Side chain swaps in a minibinder against a Streptomyces DUF6314 protein

The target is a DUF6314 domain-containing protein from Streptomyces, possibly just one domain of it.

Target sequence: MGEFWPVADALAYLTGSWRVERSVRDRASGAEGRFTGTTVFSPSSSISPASPLDDRGDRGDGLLHHESGVFTWQGTSRPAERTLWFLPGPRAGTAAVRFSDGRPFHDLDLATGRHVADHPCAADLYRGEFTVFAADRWRTVWRVGGPAKDLLLTTEYTRTP

Starting binder sequence: MKLYKLEVEYDGREYSVYVLVDEEDDEIVYVTIDDATAEELKEEYGDEVEEVDPDDDVFSDSVKSLLKVLLYLVFAFGMLFRPA

Structure prediction before any mutation:
Amino acid sequence: MGEFWPVADALAYLTGSWRVERSVRDRASGAEGRFTGTTVFSPSSSISPASPLDDRGDRGDGLLHHESGVFTWQGTSRPAERTLWFLPGPRAGTAAVRFSDGRPFHDLDLATGRHVADHPCAADLYRGEFTVFAADRWRTVWRVGGPAKDLLLTTEYTRTP
Amino acid sequence: MKLYKLEVEYDGREYSVYVLVDEEDDEIVYVTIDDATAEELKEEYGDEVEEVDPDDDVFSDSVKSLLKVLLYLVFAFGMLFRPA
């Protein structure tokens, strides 16, 4: 068991810029892909009041997560991006993460340096494991599916200046 | 190029997903649920949008495999894919 880096305030830790390396593996077929790019977590106070997550007084408390880069699947590359909202969670230092359209995604509590989130959807289970290693390095592992569907997404984040 | 329409249920809601396939190169060029993008694609590639399931035999095994991954990345992970 490796050592974890406790994070009392998830949003404070995440703020800033990160290099992203993601592998995507379809374990049923053995096919693989990669995403390489950058992620920026910026204060949501700079974001338009027209945001779907905007309600009175709460929009300045969270982060906009914007990730952009290149997704390569079996040798073919295409631009890709992802936008998420990281809002304050129910307990101090935690976050509630939503998709760009406001749908709930998962919770996040990094107080011990590790977190497990489940996102059940119909017959599928989406499980995310979050590990913080240092002030400048963390990882996610998302497993998606059941016996006939087995996707593994491993993402390494390294802080950039 | 051939434009397909998929009906995909995700989290209790139905979505129309438009998939543009380059059949000569056997590659997925676009995947979108955005209405404006879908209308632009229909204008460019015609009214004969074939509605199929994601596992339909019109798709090669290569395309089916990628489509499954891309649909999960879009709906379950929040990614968007754009043409180069």

All structures here were computed rather than measured, so read every effect on binding as a prediction.

The first design swapped binder Leu70 to Tyr, in the second helix, where leucine packed against target Phe71. Binding was expected to stay level with the parent, meaning the best design so far. Tyrosine kept Phe71, reached target Trp73 and hydrogen bonded to target Arg78, but binder Leu73 and Met79 lost contacts, perhaps cancelling the gain.

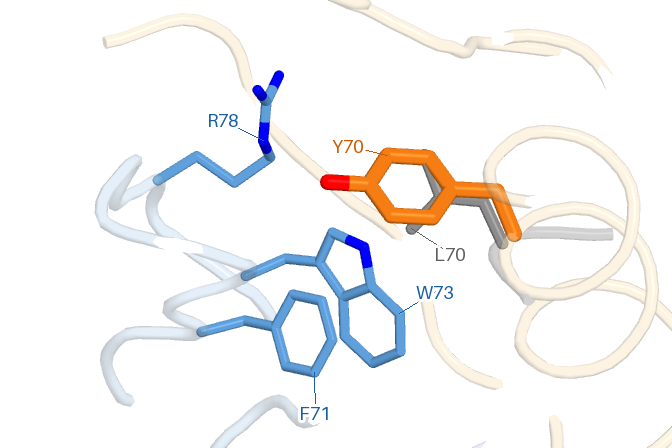
Leu70 to Tyr with target Phe71, Trp73 and Arg78; in close-ups the old side chain is gray, the new one orange and target residues blue. Throughout, dashed lines are the polar contacts of just the one model drawn; the description keeps to bonds found in a majority of the models.

Next came Ala76 to Leu with Phe81 to Tyr. The helical alanine touched target Tyr126, and the phenylalanine, on the binder's last strand, lay against target Phe71, Arg78 and Ala80. Predicted binding held. Leu76 added target Val144 while Tyr81 gave up Ala80, apparently an even trade.

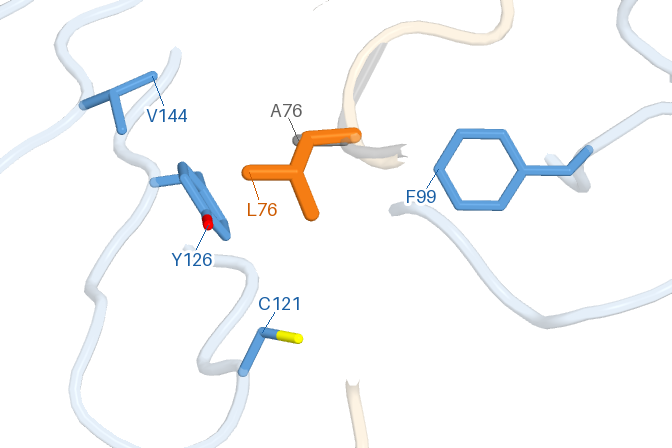
Ala76 to Leu with target Phe99, Cys121, Tyr126 and Val144.

Glu27 to Ser changed a residue on the binder's third strand that hydrogen bonded to target Thr76. This design was modeled to bind just like the parent. Serine made no lasting contact, so that bond was probably worth little.

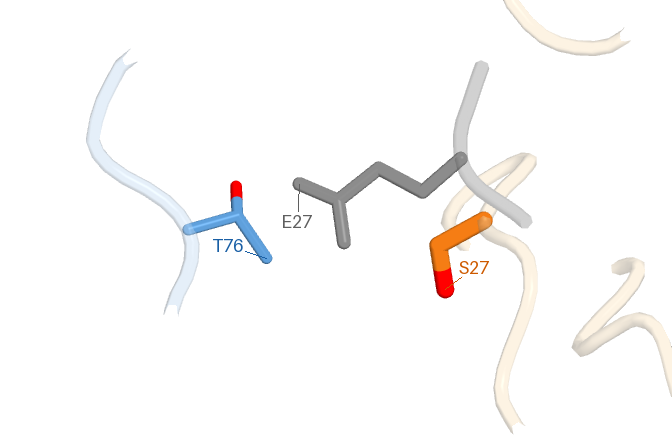
Glu27 to Ser with target Thr76.

Another design combined Glu27 to Asp, Leu73 to Arg and Phe75 to Val. Besides the glutamate's bond to target Thr76, this involved two helix residues: Leu73 packed on target Phe71 and Leu153, and Phe75 grazed target Phe99 and Arg103. The swaps were predicted to reduce affinity, though no reliable bound arrangement emerged to inspect. Putting arginine's charge among hydrophobic side chains is a plausible cause, but it was not tested alone.

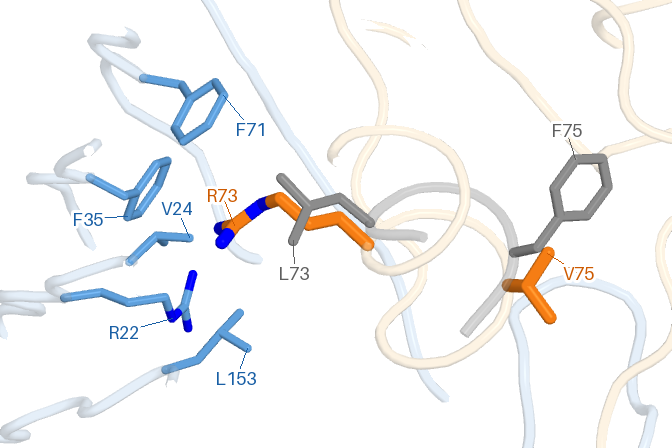
Leu73 to Arg and Phe75 to Val with target Arg22, Val24, Phe35, Phe71 and Leu153.

Val69 to Pro was paired with Leu80 to Gln. The helical valine rested on target Trp73, and the strand leucine met target Glu81 through both packing and a backbone hydrogen bond. Bearing these swaps, the binder had unchanged predicted strength. Proline still touched Trp73 and glutamine kept the backbone bond, suggesting that the leucine's packing was dispensable.

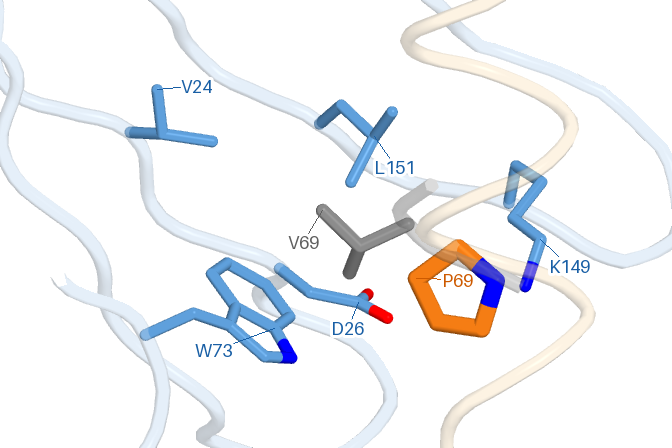
Val69 to Pro with target Val24, Asp26, Trp73, Lys149 and Leu151.

Then came Ser16 to Pro, Glu40 to Arg and Tyr72 to Phe. Only the helical tyrosine had steady contacts, hydrogen bonding to target Asp124 and Lys149 and packing on Val144, Lys149 and Leu151. Binding was expected to match the parent. Phenylalanine lost both bonds and packed on target Tyr126, Val144, Leu151 and Leu153, while the other two stayed off the interface. The hydroxyl seemed unnecessary.

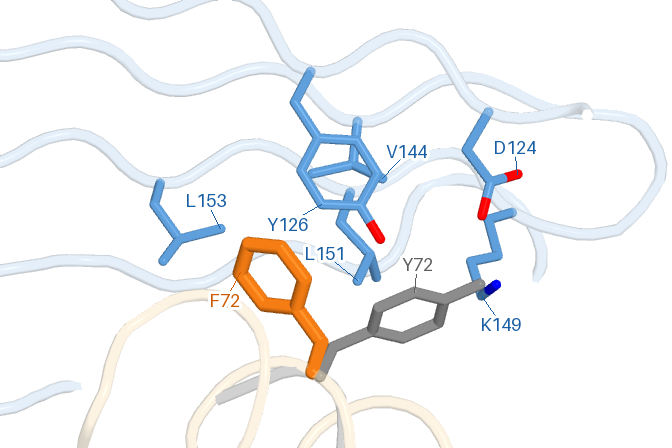
Tyr72 to Phe with target Asp124, Tyr126, Val144, Lys149, Leu151 and Leu153.

Phe77 to Tyr went in with Pro83 to Leu. The phenylalanine, late in the helix, packed among target Arg22, Arg82, Trp142 and Leu153 and bonded to Arg82 through its backbone; the proline only brushed target Pro79. Computed binding did not move. Tyr77 kept everything and added a hydrogen bond to Arg22, while Leu83 found no partner. The new bond may only have repaid the cost of taking a hydroxyl out of water.

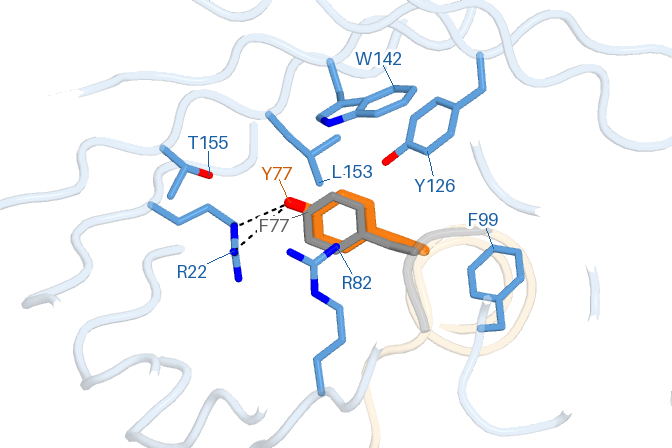
Phe77 to Tyr with target Arg22, Arg82, Phe99, Tyr126, Trp142, Leu153 and Thr155.

The next swaps were Tyr10 to Ile, Leu66 to Arg and Leu80 to Met. Tyr10, on the first strand, touched target Arg103 and Cys121, helical Leu66 touched target Trp73, and Leu80 paired with target Glu81. The design was predicted to bind as tightly as the parent. Ile10 hardly reached the target, Arg66 packed on Trp73 and Gln74, and Met80 kept the backbone bond. All three positions looked forgiving.

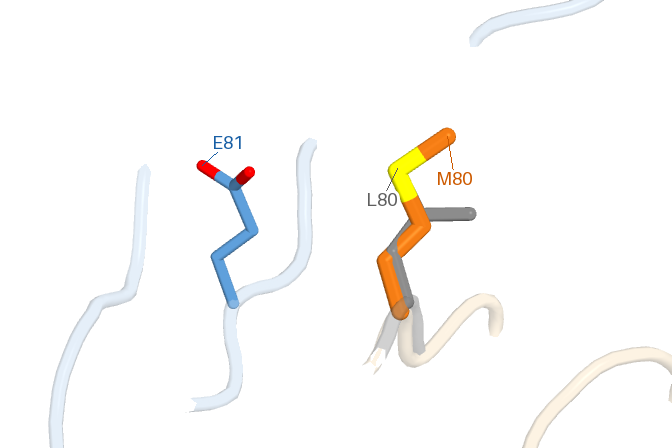
Leu80 to Met with target Glu81.

Tyr72 to Ile was tried alone, replacing the ring that bonded to target Asp124 and Lys149 and packed on Val144, Lys149 and Leu151. It was predicted to boost affinity, and this design became the parent. Isoleucine kept the packing without the hydrogen bonds, and binder Phe77 shifted from target Arg22 and Arg82 toward Val144. Since phenylalanine had also lacked the hydroxyl without helping, a compact aliphatic shape probably suited this patch better than a ring.

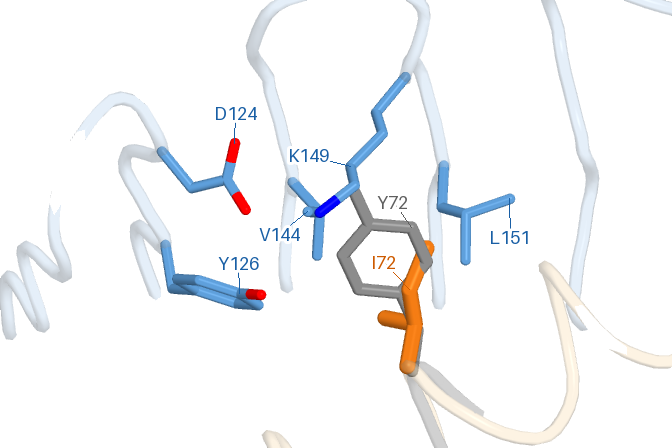
Tyr72 to Ile with target Asp124, Tyr126, Val144, Lys149 and Leu151.

Onto that went Phe75 to Leu, Leu80 to Glu and Ala84 to Asn. The old residues respectively skimmed target Phe99 and Arg103, paired with target Glu81, and touched target Pro79 from the binder's tail. With these swaps the binder was modeled to bind more strongly, and all three were carried forward. The local contacts did not explain it: they changed little, and Glu80 even sat near the like-charged Glu81. Elsewhere, binder Tyr10, Asp11 and Tyr15 gained contacts with target Tyr126, His119 and Arg103, respectively, so the binder may have seated better overall.

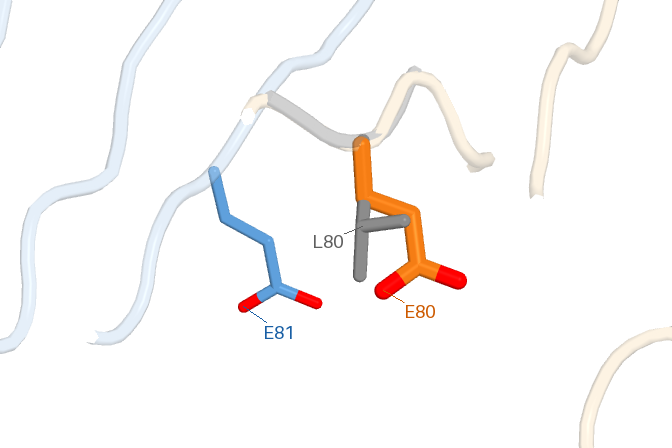
Leu80 to Glu with target Glu81.

Tyr10 to Phe, Glu80 to Ile and Asn84 to Ala followed. In the parent, Tyr10 packed on target Cys121 and Tyr126, Glu80 was backbone bonded to target Glu81, and Asn84 touched target Pro79. Binding was expected to stay level. Phe10 kept Tyr126, Ile80 packed on Glu81 without the repulsion, and Ala84 made only faint contact. Losing Glu80 and Asn84 at no apparent cost hinted that Leu75 had driven the previous gain, without isolating it.

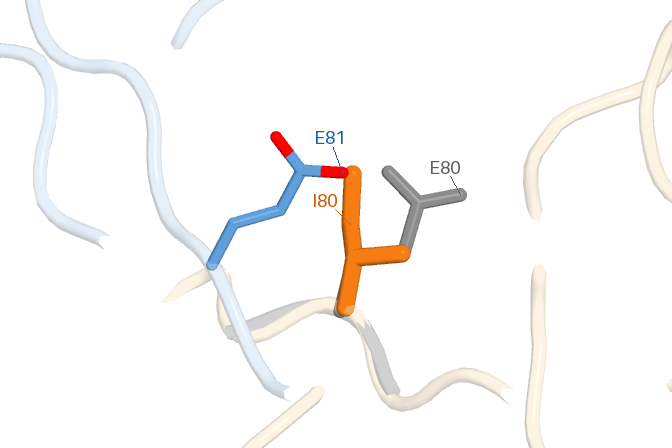
Glu80 to Ile with target Glu81.

Phe77 to Trp enlarged a ring that now lay against target Phe105, Tyr126, Trp142, Val144 and Leu153. Predicted binding held steady. Tryptophan traded Tyr126 for Arg82 and kept the backbone bond to that arginine, while binder Tyr10 and Ala76 also lost Tyr126. The bulk seemed to rearrange packing without improving it.

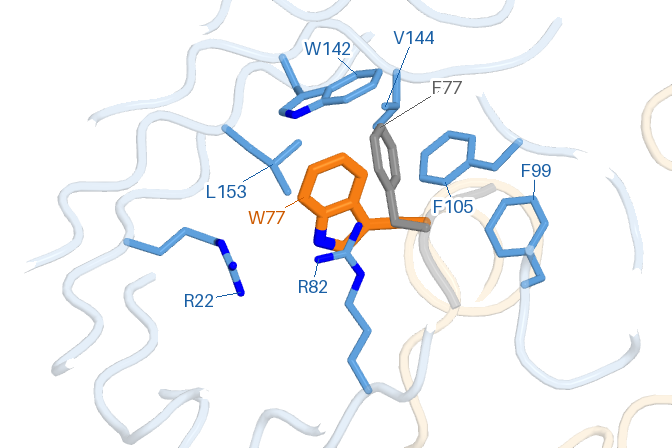
Phe77 to Trp with target Arg22, Arg82, Phe99, Phe105, Trp142, Val144 and Leu153.

Phe77 to Trp, at that same site, was then combined with Glu27 to Asp; the glutamate by now hardly reached target Thr76. This design was predicted to bind more tightly and became the parent. Asp27 formed a salt bridge with target Arg78, and Trp77 packed on target Arg22, Arg82, Trp142, Val144 and Leu153. Because tryptophan alone had been neutral, the aspartate made the difference here, perhaps by holding its charge in place on a shorter side chain. Its earlier failure had come alongside Arg73 and Val75.

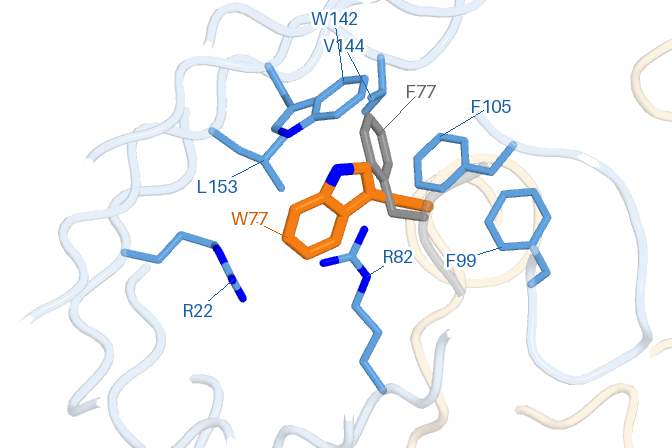
Phe77 to Trp, from the design with Asp27, with target Arg22, Arg82, Phe99, Phe105, Trp142, Val144 and Leu153.

Trp77 to Val came with Phe81 to Ile, replacing the tryptophan just described and the ring on target Phe71, Arg78 and Ala80. The pair was predicted to raise affinity, and both were kept. Val77 retained the backbone bond to target Arg82 and packed on Phe105 and Leu153, while Ile81 kept Phe71 and Arg78. Binder Leu73 regained target Leu153, and binder Met79 moved from target Phe35 onto Phe71 and Ala80. Smaller side chains may have let their neighbors settle in, though neither swap could be credited separately.

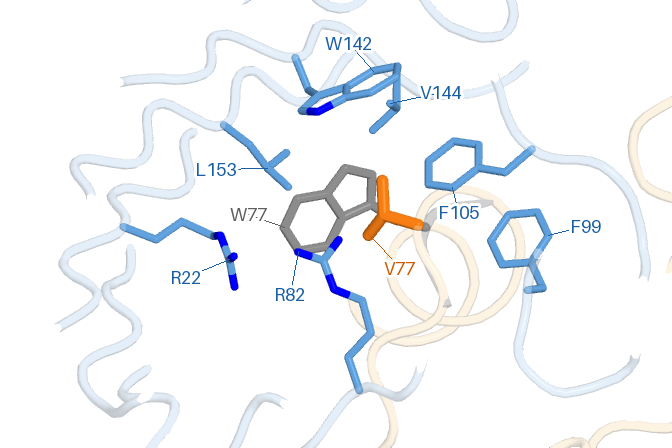
Trp77 to Val with target Arg22, Arg82, Phe99, Phe105, Trp142, Val144 and Leu153.

Met79 to Glu, Glu80 to Lys and Asn84 to Val were tried together. The loop methionine packed on target Phe71 and Ala80, Glu80 paired with target Glu81, and Asn84 touched target Pro79. Bearing these swaps, the binder was expected to bind far less strongly. Glu79 touched only target Arg82, and binder Val77 lost its packing. Lys80 kept the backbone bond and Val84 just brushed Pro79. As 80 and 84 had tolerated other changes, the charge at 79 was the likeliest culprit.

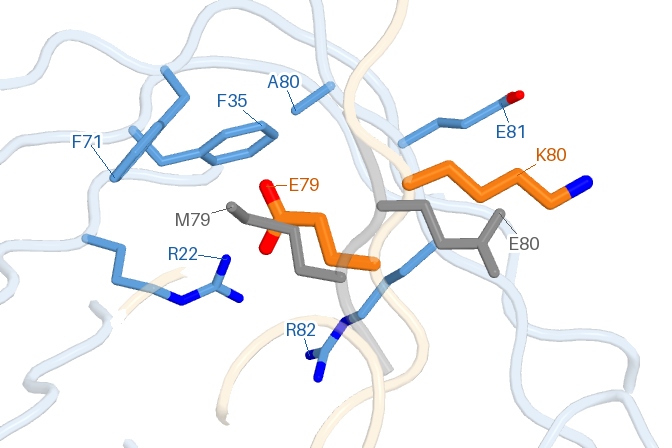
Met79 to Glu and Glu80 to Lys with target Arg22, Phe35, Phe71, Ala80, Glu81 and Arg82.

Tyr10 to Val was paired with Val69 to Ser. Tyr10 no longer had a steady contact, while Val69 packed on target Trp73. Binding was expected to fall far below the parent. Val10 touched target Cys121, and Ser69 still met Trp73 and hydrogen bonded to target Asp26, but binder Leu66 lost target Arg78 and binder Leu70 lost target Phe71. Nonpolar proline had been tolerated at 69 and isoleucine at 10, so the polar serine probably loosened the helix's packing, though it was not isolated.

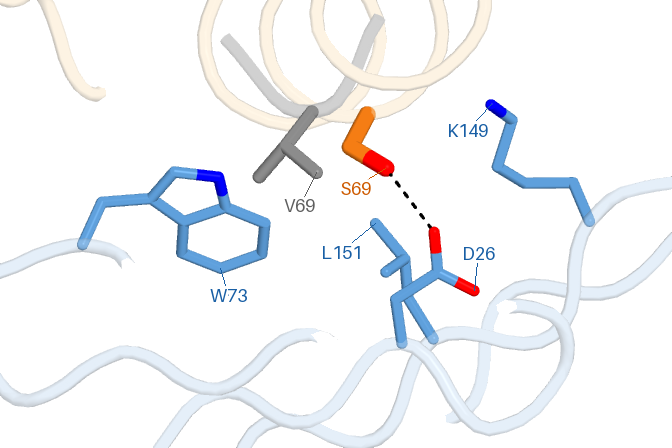
Val69 to Ser with target Asp26, Trp73, Lys149 and Leu151.

The best design overall was the one that introduced Val77 and Ile81, and it also carried Asp27, Ile72, Leu75, Glu80 and Asn84. It was predicted to bind far better than the start, with a confidently modeled interface.

Final binder sequence: MKLYKLEVEYDGREYSVYVLVDEEDDDIVYVTIDDATAEELKEEYGDEVEEVDPDDDVFSDSVKSLLKVLLILVLAVGMEIRPN

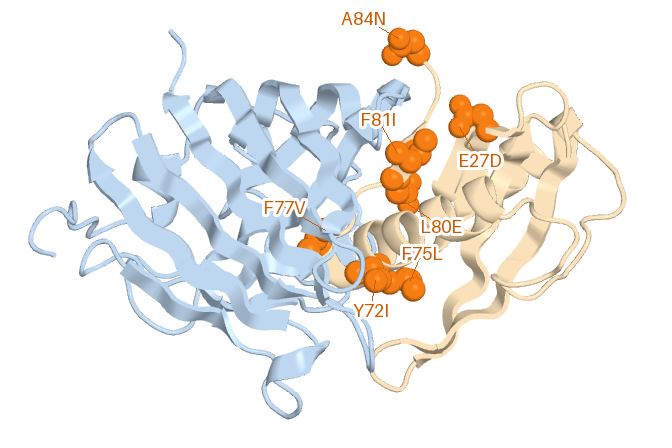
The final complex, with the target pale blue, the binder pale orange and side chains that differ from the start as orange spheres.

For this target, the predictions favor a helix with compact hydrophobic side chains: binder Val69 on target Trp73, Ile72 on Val144 and Leu151, Leu73 on Phe71, Leu151 and Leu153, and Val77 on Phe105 and Leu153. Binder Met79 and Ile81 help cover target Phe71. Beyond that, they favor aspartate at binder 27 facing target Arg78, and backbone hydrogen bonds from binder 80 and 82 to target Glu81 and Pro79, with the side chain at 80 fairly free to vary. Larger rings and extra side chain hydrogen bonds at 70 and 77 brought no predicted gain on their own. The swaps to avoid appear to be charges at 73 or 79 and a small polar residue at 69, though each was seen only alongside other changes.